A tyrosine on the first strand of the addiction module toxin RelE from Deinococcus lies within the site considered here, which also takes in neighbouring loops, helices and the C-terminal tail. The binder is a 70-residue minibinder. All structures and binding outcomes below are computed, and none comes from an experiment.

Target sequence: MPDLVYTRHPERLQKRHTRIIETLIAMNSAGYKDCVTECIRMCKDLRANGRQSQFVKPLKYFPGAWELKPNIRGGLKGGARVYFIWLSDGRPLLVSAEYKQNGADADDDLLDELVEIAEAVKKGVLTP

Starting binder: DNSYYFPLKGHHILVLGKIFKVDKNGNVDIEELVKVAKSSDDPKYLKQAVIFQFKLKGIDPKEFIKIFDQ

Computed backbone of the complex, before any changes:
Amino acid sequence: MPDLVYTRHPERLQKRHTRIIETLIAMNSAGYKDCVTECIRMCKDLRANGRQSQFVKPLKYFPGAWELKPNIRGGLKGGARVYFIWLSDGRPLLVSAEYKQNGADADDDLLDELVEIAEAVKKGVLTP
Amino acid sequence: DNSYYFPLKGHHILVLGKIFKVDKNGNVDIEELVKVAKSSDDPKYLKQAVIFQFKLKGIDPKEFIKIFDQ
């Protein structure tokens, strides 16, 4: 059973909590509680099922980066996204989450952060 | 503290840079967690941070919330 792993944002090294937790709190404070609930549900499924999770999707233009995406269409739950990376030992590294409004592209800053972490992991600069 | 990345092993919760061991049954020192979270300059924020870590691990945050709110 894979353990979940998470990181801090590289430019927020003085924070005393992780980026995935920070983004979940921000969504909850913005009133997106149903989205937060769905993100947590998908993370629990990822923990239980690993690569076989029904929510796991690769990010087309970002090699080595992955997302959890619900099968629900529309509403706060349908917009839930969790961004993560597979570590070399098979554990998923949770990076961030967002509410992606209908028809919108993923948040550029969150994807930039995800890519930076993916490259650091790939190069061996960031290890467990 | 690995500032760029730290593994969330299935048995740890992080508060203010301190690591709290969660045993095989999901138990953790709730009193000390609450004490550390309340010692910060933003206890409400750290309350939420602990709750989300519990939820991601599948641990019921109810007892933590109860003691925190005392």

Initially, the binder's N-terminal loop lies against that tyrosine, target Tyr6, and the target's tail, while its second helix covers target Ile21, Leu24, Ile25 and Ile40. Each design mutates the template, the best binder so far, and is compared with it.

## Design 1

Phe6→Tyr and Lys9→Gly alter loop residues that graze target Val5 to Thr7 and target Asp3, respectively. Once both are in the sequence, predicted affinity is higher, and this becomes the template.

The new residues make only light contact, but binder Gly10 gains a main-chain hydrogen bond with target Leu4. At target Tyr6, packing by binder Leu56 replaces a hydrogen bond from binder Gln53. A more flexible loop may settle better, although neither mutation is tested alone.

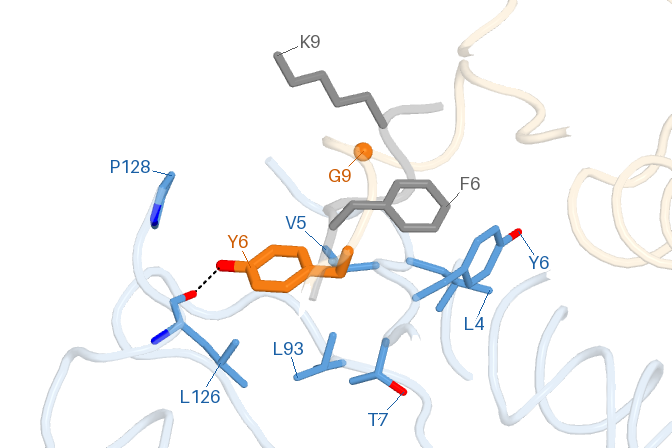
Phe6→Tyr and Lys9→Gly near target Leu4 to Thr7, with old side chains gray, new ones orange and target residues blue. Here and below, any dashes link polar atoms that lie close in one sampled model; the description keeps to bonds found in a majority of the models.

## Design 2

Leu14→Phe changes a strand residue resting on target His17, and Tyr45→Arg a second-helix residue against target Arg16 and Ile25. The pair seems to hurt modelled binding and is dropped.

The binder shifts: its Phe14 meets target Tyr6, its Arg45 retains only target Ile25, and other packing on target Lys15 and His17 disappears. Disturbed contact with this target loop may explain the decline.

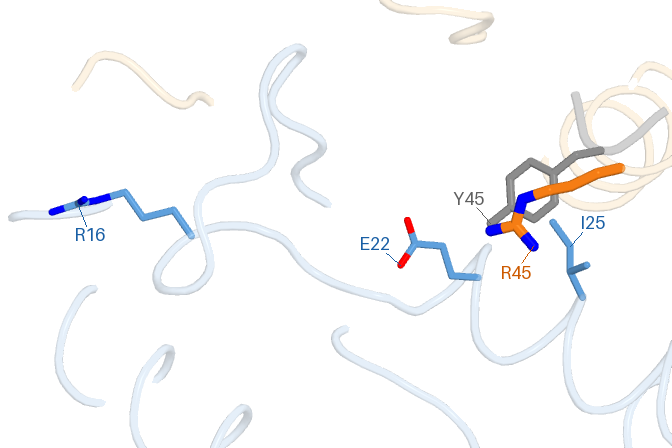
Tyr45→Arg beside target Arg16, Glu22 and Ile25.

## Design 3

Tyr4→Val shortens a loop residue that brushes target Arg8, Pro10 and the C-terminal region, while Gly10→Gln replaces the glycine bonded to target Leu4. According to the structural model, binding is essentially unaffected, and the template stays.

Binder Gln10 instead contacts target Asp3, with a backbone hydrogen bond that may compensate. Binder Val4 remains as peripheral as the tyrosine.

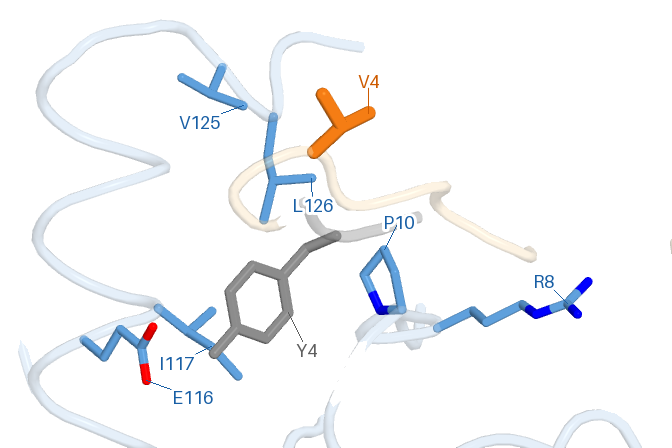
Tyr4→Val near target Arg8, Pro10 and Leu126.

## Design 4

Gly10→Phe and Gly17→Ile enlarge loop glycines, the first bonded to target Leu4 and the second just reaching target Leu13. Predicted binding moves sharply downward, and both are discarded.

The binder cannot be placed reliably, so its new contacts are unknown. Glycine permits backbone angles that bulky residues disfavor, which either loop may require.

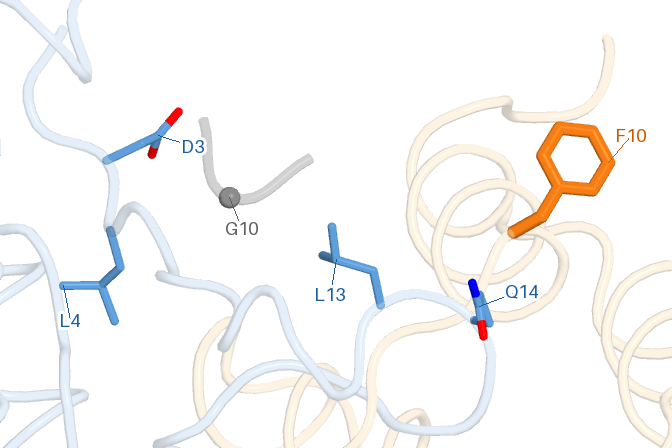
Gly10→Phe superimposed on the template's pose, near target Asp3, Leu4 and Leu13.

## Design 5

Phe52→Ile and Leu56→Val affect the second helix, where the phenylalanine lies against target Leu24, Ile25, Asn28, Val36 and Ile40, and the leucine against target Tyr6, Ile40 and Cys43. Carrying both, the binder is predicted to interact far more weakly than the template, which is retained.

No dependable binding geometry emerges. Smaller, β-branched side chains probably underfill this hydrophobic surface and may suit the helix less well.

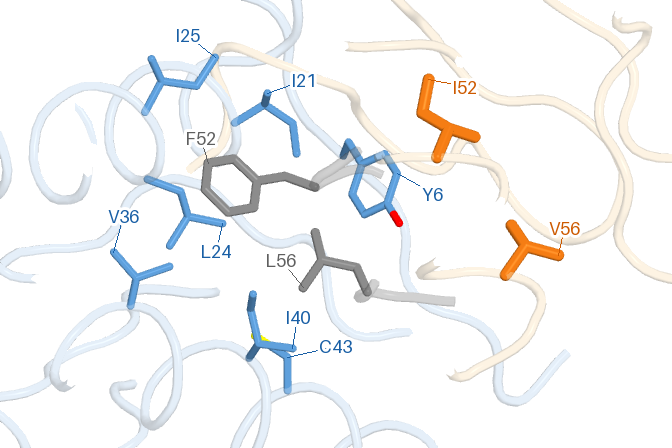
Phe52→Ile and Leu56→Val overlaid on the template's pose, with target Tyr6, Leu24 and Ile40.

## Design 6

Val15→Arg in the first strand and Asp42→Glu in a loop change residues with no lasting target contact. With these in the sequence, expected affinity is much lower, and neither is kept.

The binder's placement is uncertain, and contacts do not explain the loss. One possibility is that the mutations disturb the binder's own fold.

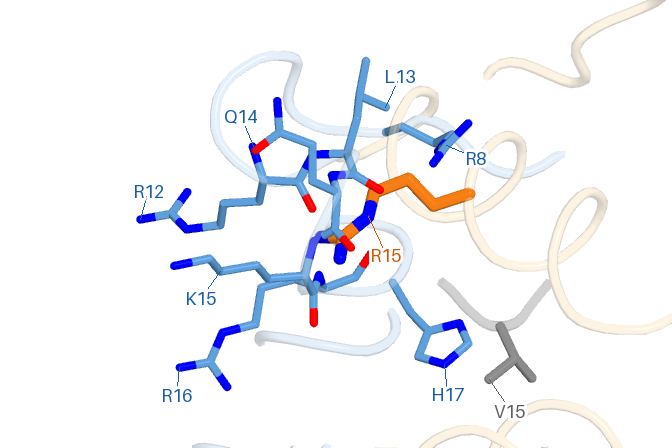
Val15→Arg superimposed on the template's pose, near target Arg8, Arg12 and Arg16.

## Design 7

Pro7→Leu replaces a loop residue skimming target Val5 and Tyr6, and Ala49→Ser a helix residue against target His17. The combination appears to help binding in the model and is carried forward.

Binder Leu7 reaches target Leu87, Leu93 and Leu126 and forms a main-chain hydrogen bond with target Thr127. Binder Tyr5 gains target Ala120, while the serine keeps the alanine's contact. Filling the leucine-rich patch is a plausible cause, though it is not isolated.

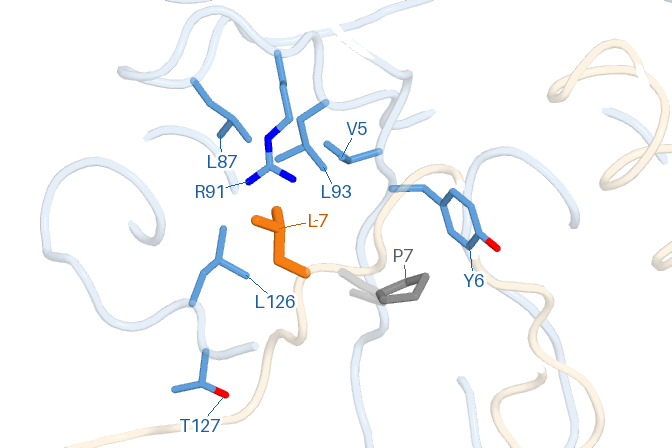
Pro7→Leu among target Leu87, Leu93 and Leu126, with the previous binder overlaid on the new pose.

## Design 8

Phe52→Ile now accompanies Lys55→Ile in the second helix. The phenylalanine spans the surface from target Leu24 to Ile40, and the lysine also touches target Ile40. The structural model indicates a large decrease in binding, so the template stands.

Binder Ile52 contacts only target Ile21 and Leu24, and binder Ile55 hardly reaches the target. Main-chain bonds to target Leu4 and Thr127 also vanish. Together with design 5, this suggests that isoleucine cannot replace the broad aromatic ring.

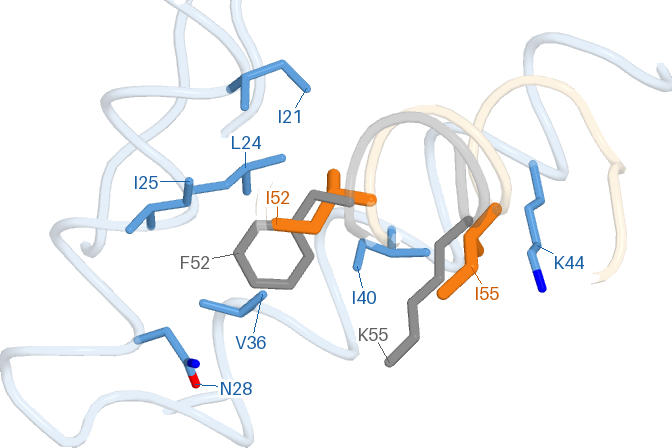
Phe52→Ile and Lys55→Ile facing target Ile21, Leu24 and Ile40.

## Design 9

Tyr4→Asp changes a loop residue now against target His9 and Glu11. Around the end of the second helix, Lys55→Leu, Lys57→Leu and Gly58→Asp replace residues that respectively touch target Ile40, form a backbone hydrogen bond to target Arg47, and graze that arginine. The direction of predicted binding is upward, and all four enter the template.

Binder Asp58 forms a salt bridge with target Lys44, binder Asp4 meets target Pro10, and binder Leu55 retains target Ile40. The bonds to target Arg47 and Thr127 are lost, as is some packing by binder Tyr5. Removing lysines and adding an acid near target Lys44 and Arg47 plausibly outweighs these losses.

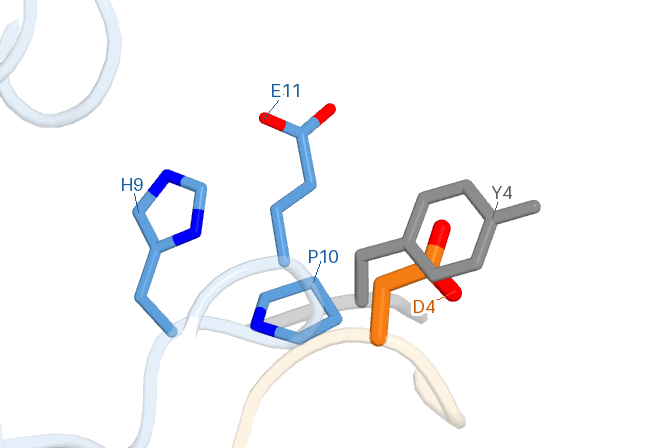
Tyr4→Asp beside target His9, Pro10 and Glu11.

## Design 10

Asp4→Glu lengthens the loop residue on target Pro10, and Gly10→Asp replaces the glycine bonded to target Leu4. With both, the binder forms a computed interaction that roughly matches the template's, and they are not adopted.

Both new side chains make only glancing contact. The bond to target Leu4 disappears, as does one between binder His11 and target Asp3, suggesting that these bonds contribute little.

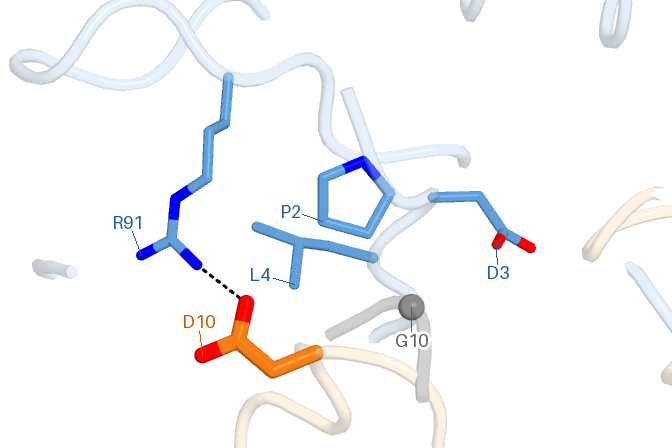
Gly10→Asp near target Asp3, Leu4 and Arg91.

## Design 11

Leu16→Asp, in a loop, and Leu46→Val, in the second helix, alter residues in faint contact with target Lys15 and His17, respectively. Once they are present, modelled affinity rises, giving a new template.

Binder Asp16 forms a salt bridge with target Arg16, and binder Asp16 and Gly17 both bond to that arginine's main chain through their own. Binder Leu14 gains target Thr18, while binder Val46 stays marginal. Closer pairing with this target loop probably underlies the gain.

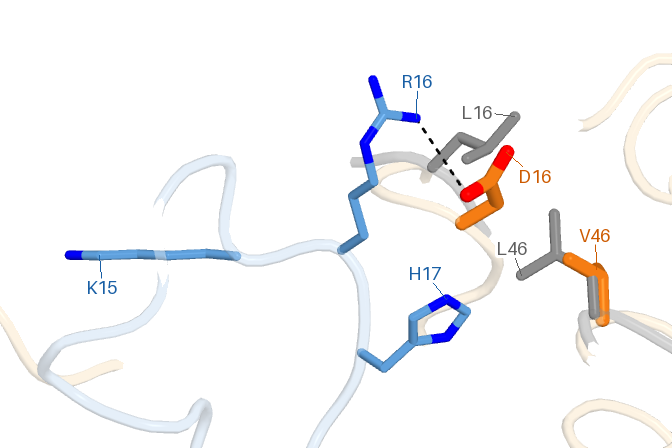
Leu16→Asp and Leu46→Val with target Lys15, Arg16 and His17.

## Design 12

Ser3→Glu changes a loop residue with no persistent contact, and Ser49→Tyr a helix residue lightly touching target His17, Ile21 and Ile25. These seem to impair predicted binding and are set aside.

Binder Tyr49 packs against those same residues and hydrogen-bonds to target Thr18, while binder Glu3 brushes target Arg8. The added contacts do not account for the result, a reminder that a busier interface need not be a better one.

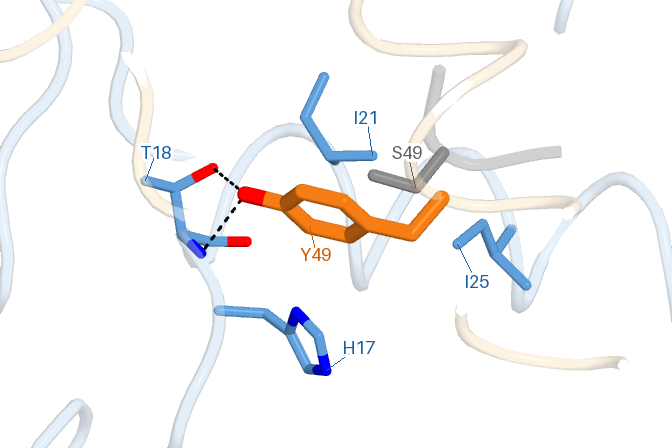
Ser49→Tyr among target His17, Thr18, Ile21 and Ile25.

## Design 13

Leu7→Ile alters the loop residue against target Val5, Leu93 and Leu126 to Pro128, and Asp16→Tyr replaces the partner of target Arg16. In the structural model, binding is about the same, and the template is unchanged.

Binder Ile7 preserves the leucine's contacts. Binder Tyr16 exchanges the salt bridge for packing on the arginine and keeps the main-chain bond, so backbone pairing may matter more here than charge.

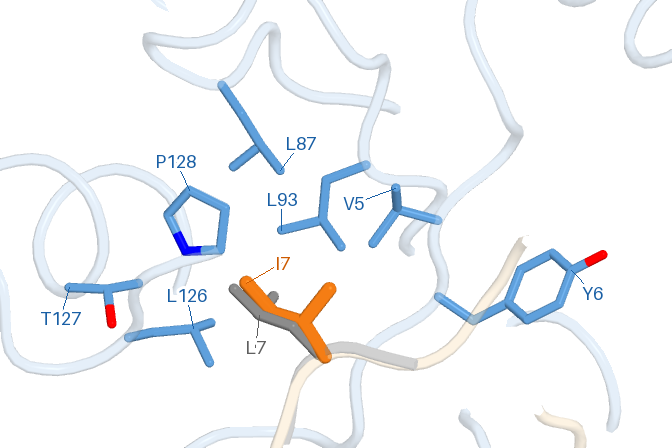
Leu7→Ile with target Val5, Leu93 and Leu126.

## Design 14

Tyr5→Ile replaces a loop residue that hydrogen-bonds to target Glu116 and lies on target Pro10, Ile117, Ala120 and Leu126. Leu8→Ile, Asp16→Pro and Leu57→Tyr change residues with backbone bonds to target Tyr6, Arg16 and Arg47, respectively. Computed binding goes down, and none is kept.

Binder Ile5 loses the target's C-terminal helix, and binder Ile8 keeps its bond but not its packing. Binder Pro16, lacking both an amide hydrogen and a charge, gives up target Arg16 for His17. These losses probably outweigh new contacts from binder Tyr57 to target Leu4 and Tyr6.

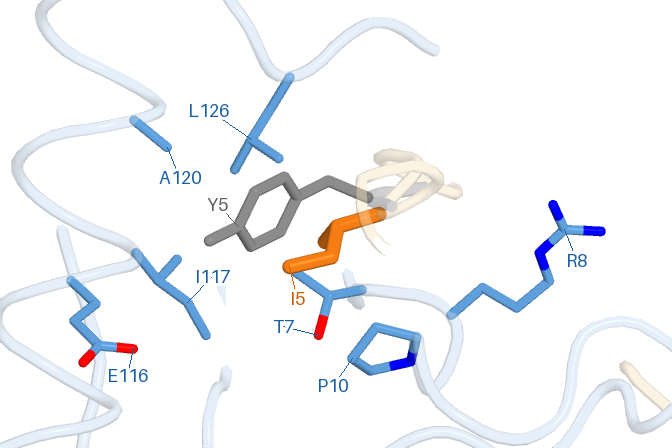
Tyr5→Ile near target Pro10, Glu116, Ile117 and Ala120.

## Design 15

Asp1→Pro, Asn2→Thr and Asp4→Ala alter the N-terminus, where the first residue is free, the asparagine touches target Val125, and the second aspartate meets target Pro10 and pairs with target Lys15. Gln53→Arg changes a helix residue on target Ile21. Carrying these, the binder has a weaker predicted interaction than the template, which remains.

Binder Arg53 adds packing and a hydrogen bond to target Tyr6, but the mutated N-terminal residues largely disengage. Removing acids and adding a positive charge near a basic surface may be responsible.

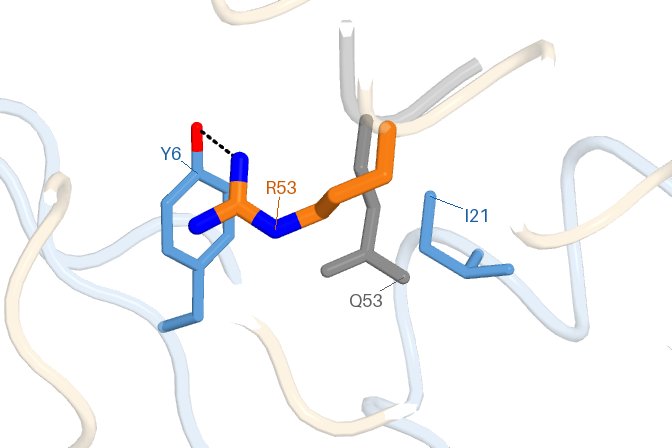
Gln53→Arg beside target Tyr6 and Ile21.

## Design 16

Gly17→Tyr replaces the loop glycine bonded to target Arg16, and Asp58→Trp the acid paired with target Lys44. With both in place, predicted affinity is far lower, and they are rejected.

Binder Tyr17 bonds to the backbone of target Gln14 instead, and binder Trp58 rests on the lysine without a salt bridge. Binder Leu7 also loses target Leu93 and Thr127. Lost charge pairing, a distorted loop, or both could be the cause.

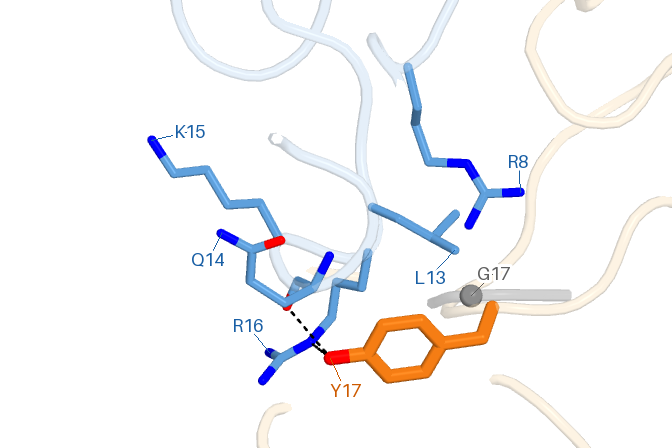
Gly17→Tyr near target Gln14, Lys15 and Arg16.

## Design 17

Leu7→Trp enlarges the residue against target Val5, Leu93 and the tail. Leu14→Gln makes polar a strand residue touching target Arg8 and Arg16 to Thr18. The pair appears to harm computed binding and is not retained.

Binder Trp7 keeps only target Val5, suggesting that it is too large for the patch. Binder Gln14 bonds to the backbone of target Arg16 but loses the leucine's other partners, and binder Asp16 loses its main-chain bond.

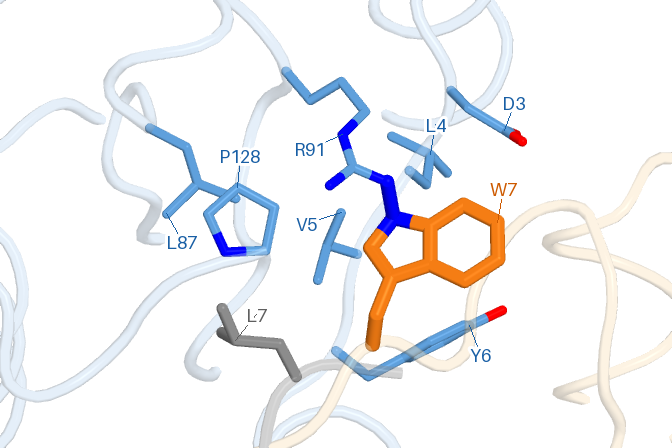
Leu7→Trp with target Val5, Leu87 and Pro128.

## Design 18

Tyr45→Phe removes a hydroxyl from the helix residue on target His17 and Ile25, and Asp58→Arg reverses the charge facing target Lys44. According to the model, binding decreases greatly, and the template holds.

Binder Phe45 preserves the ring's contacts, whereas binder Arg58 loses the salt bridge and sits near target Arg47. Charge repulsion is the likelier explanation, although a role for the hydroxyl is not excluded.

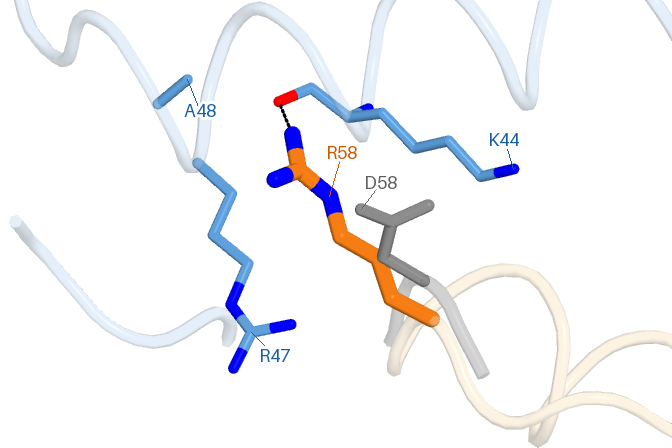
Asp58→Arg beside target Lys44 and Arg47.

## Design 19

Leu56→Phe enlarges a helix residue against target Tyr6, Ile40 and Cys43, and Leu57→Phe one with a backbone bond to target Arg47. The predicted effect on binding is downward, and neither is adopted.

Binder Phe56 leaves target Tyr6 and Ile40 for residues including target Ile20, Leu24 and Leu94. Binder Phe57 lies on target Leu4, Tyr6 and Arg47 without the bond. The rings may displace the helix end, but contacts alone do not settle this.

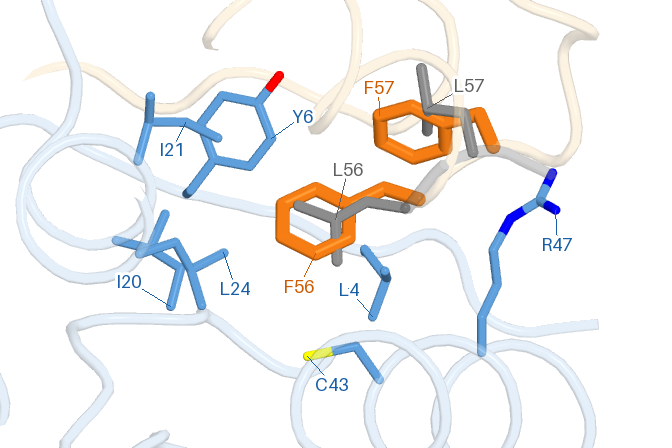
Leu56→Phe and Leu57→Phe among target Leu4, Tyr6, Cys43 and Arg47.

## What the predictions favor

The best binder overall is design 11, which accumulates the mutations of designs 1, 7, 9 and 11. It is predicted to bind far better than the starting binder, with a confidently modelled interface.

Final binder: DNSDYYLLGGHHILVDGKIFKVDKNGNVDIEELVKVAKSSDDPKYVKQSVIFQFLLLDIDPKEFIKIFDQ

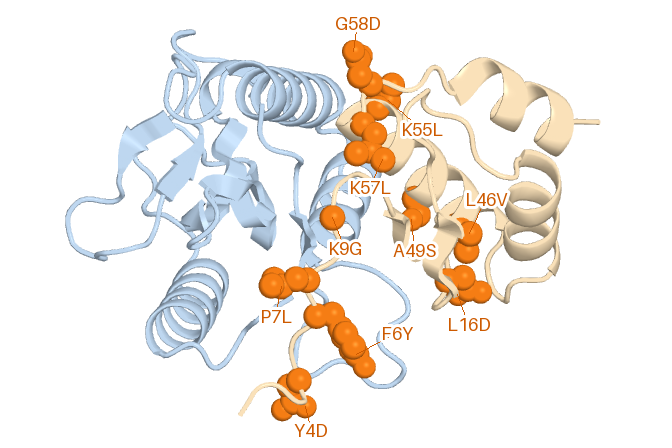
The final complex, with the target pale blue, the binder pale orange and side chains that differ from the start as orange spheres.

Because mutations come in groups, preferences at single positions are inferences. On the binder's second helix, the predictions favor an aromatic ring at 45, phenylalanine at 52 and leucine at 56, covering the surface around target Ile25 and Ile40. In the binder's N-terminal loop, they favor tyrosine at 5 against the target's C-terminal helix, and leucine or isoleucine at 7 against target Leu93 and Leu126.

Along the target's Arg16 loop, the favored binder has leucine at 14, a residue capable of main-chain pairing at 16, and glycine at 17. An acid at binder position 58 complements target Lys44, while binder positions 4 and 10 tolerate some variation.

Binder features that accompany poorer predictions, and are best avoided, include isoleucine at 52, arginine at 15 or 58, proline at 16, and bulky rings at 7, 10, 17, 49, 56, 57 or 58. Overall, the predictions favor hydrophobic side chains sized to their patches, an undisturbed backbone beside target Arg16, and negative charge facing target Lys44 and Arg47.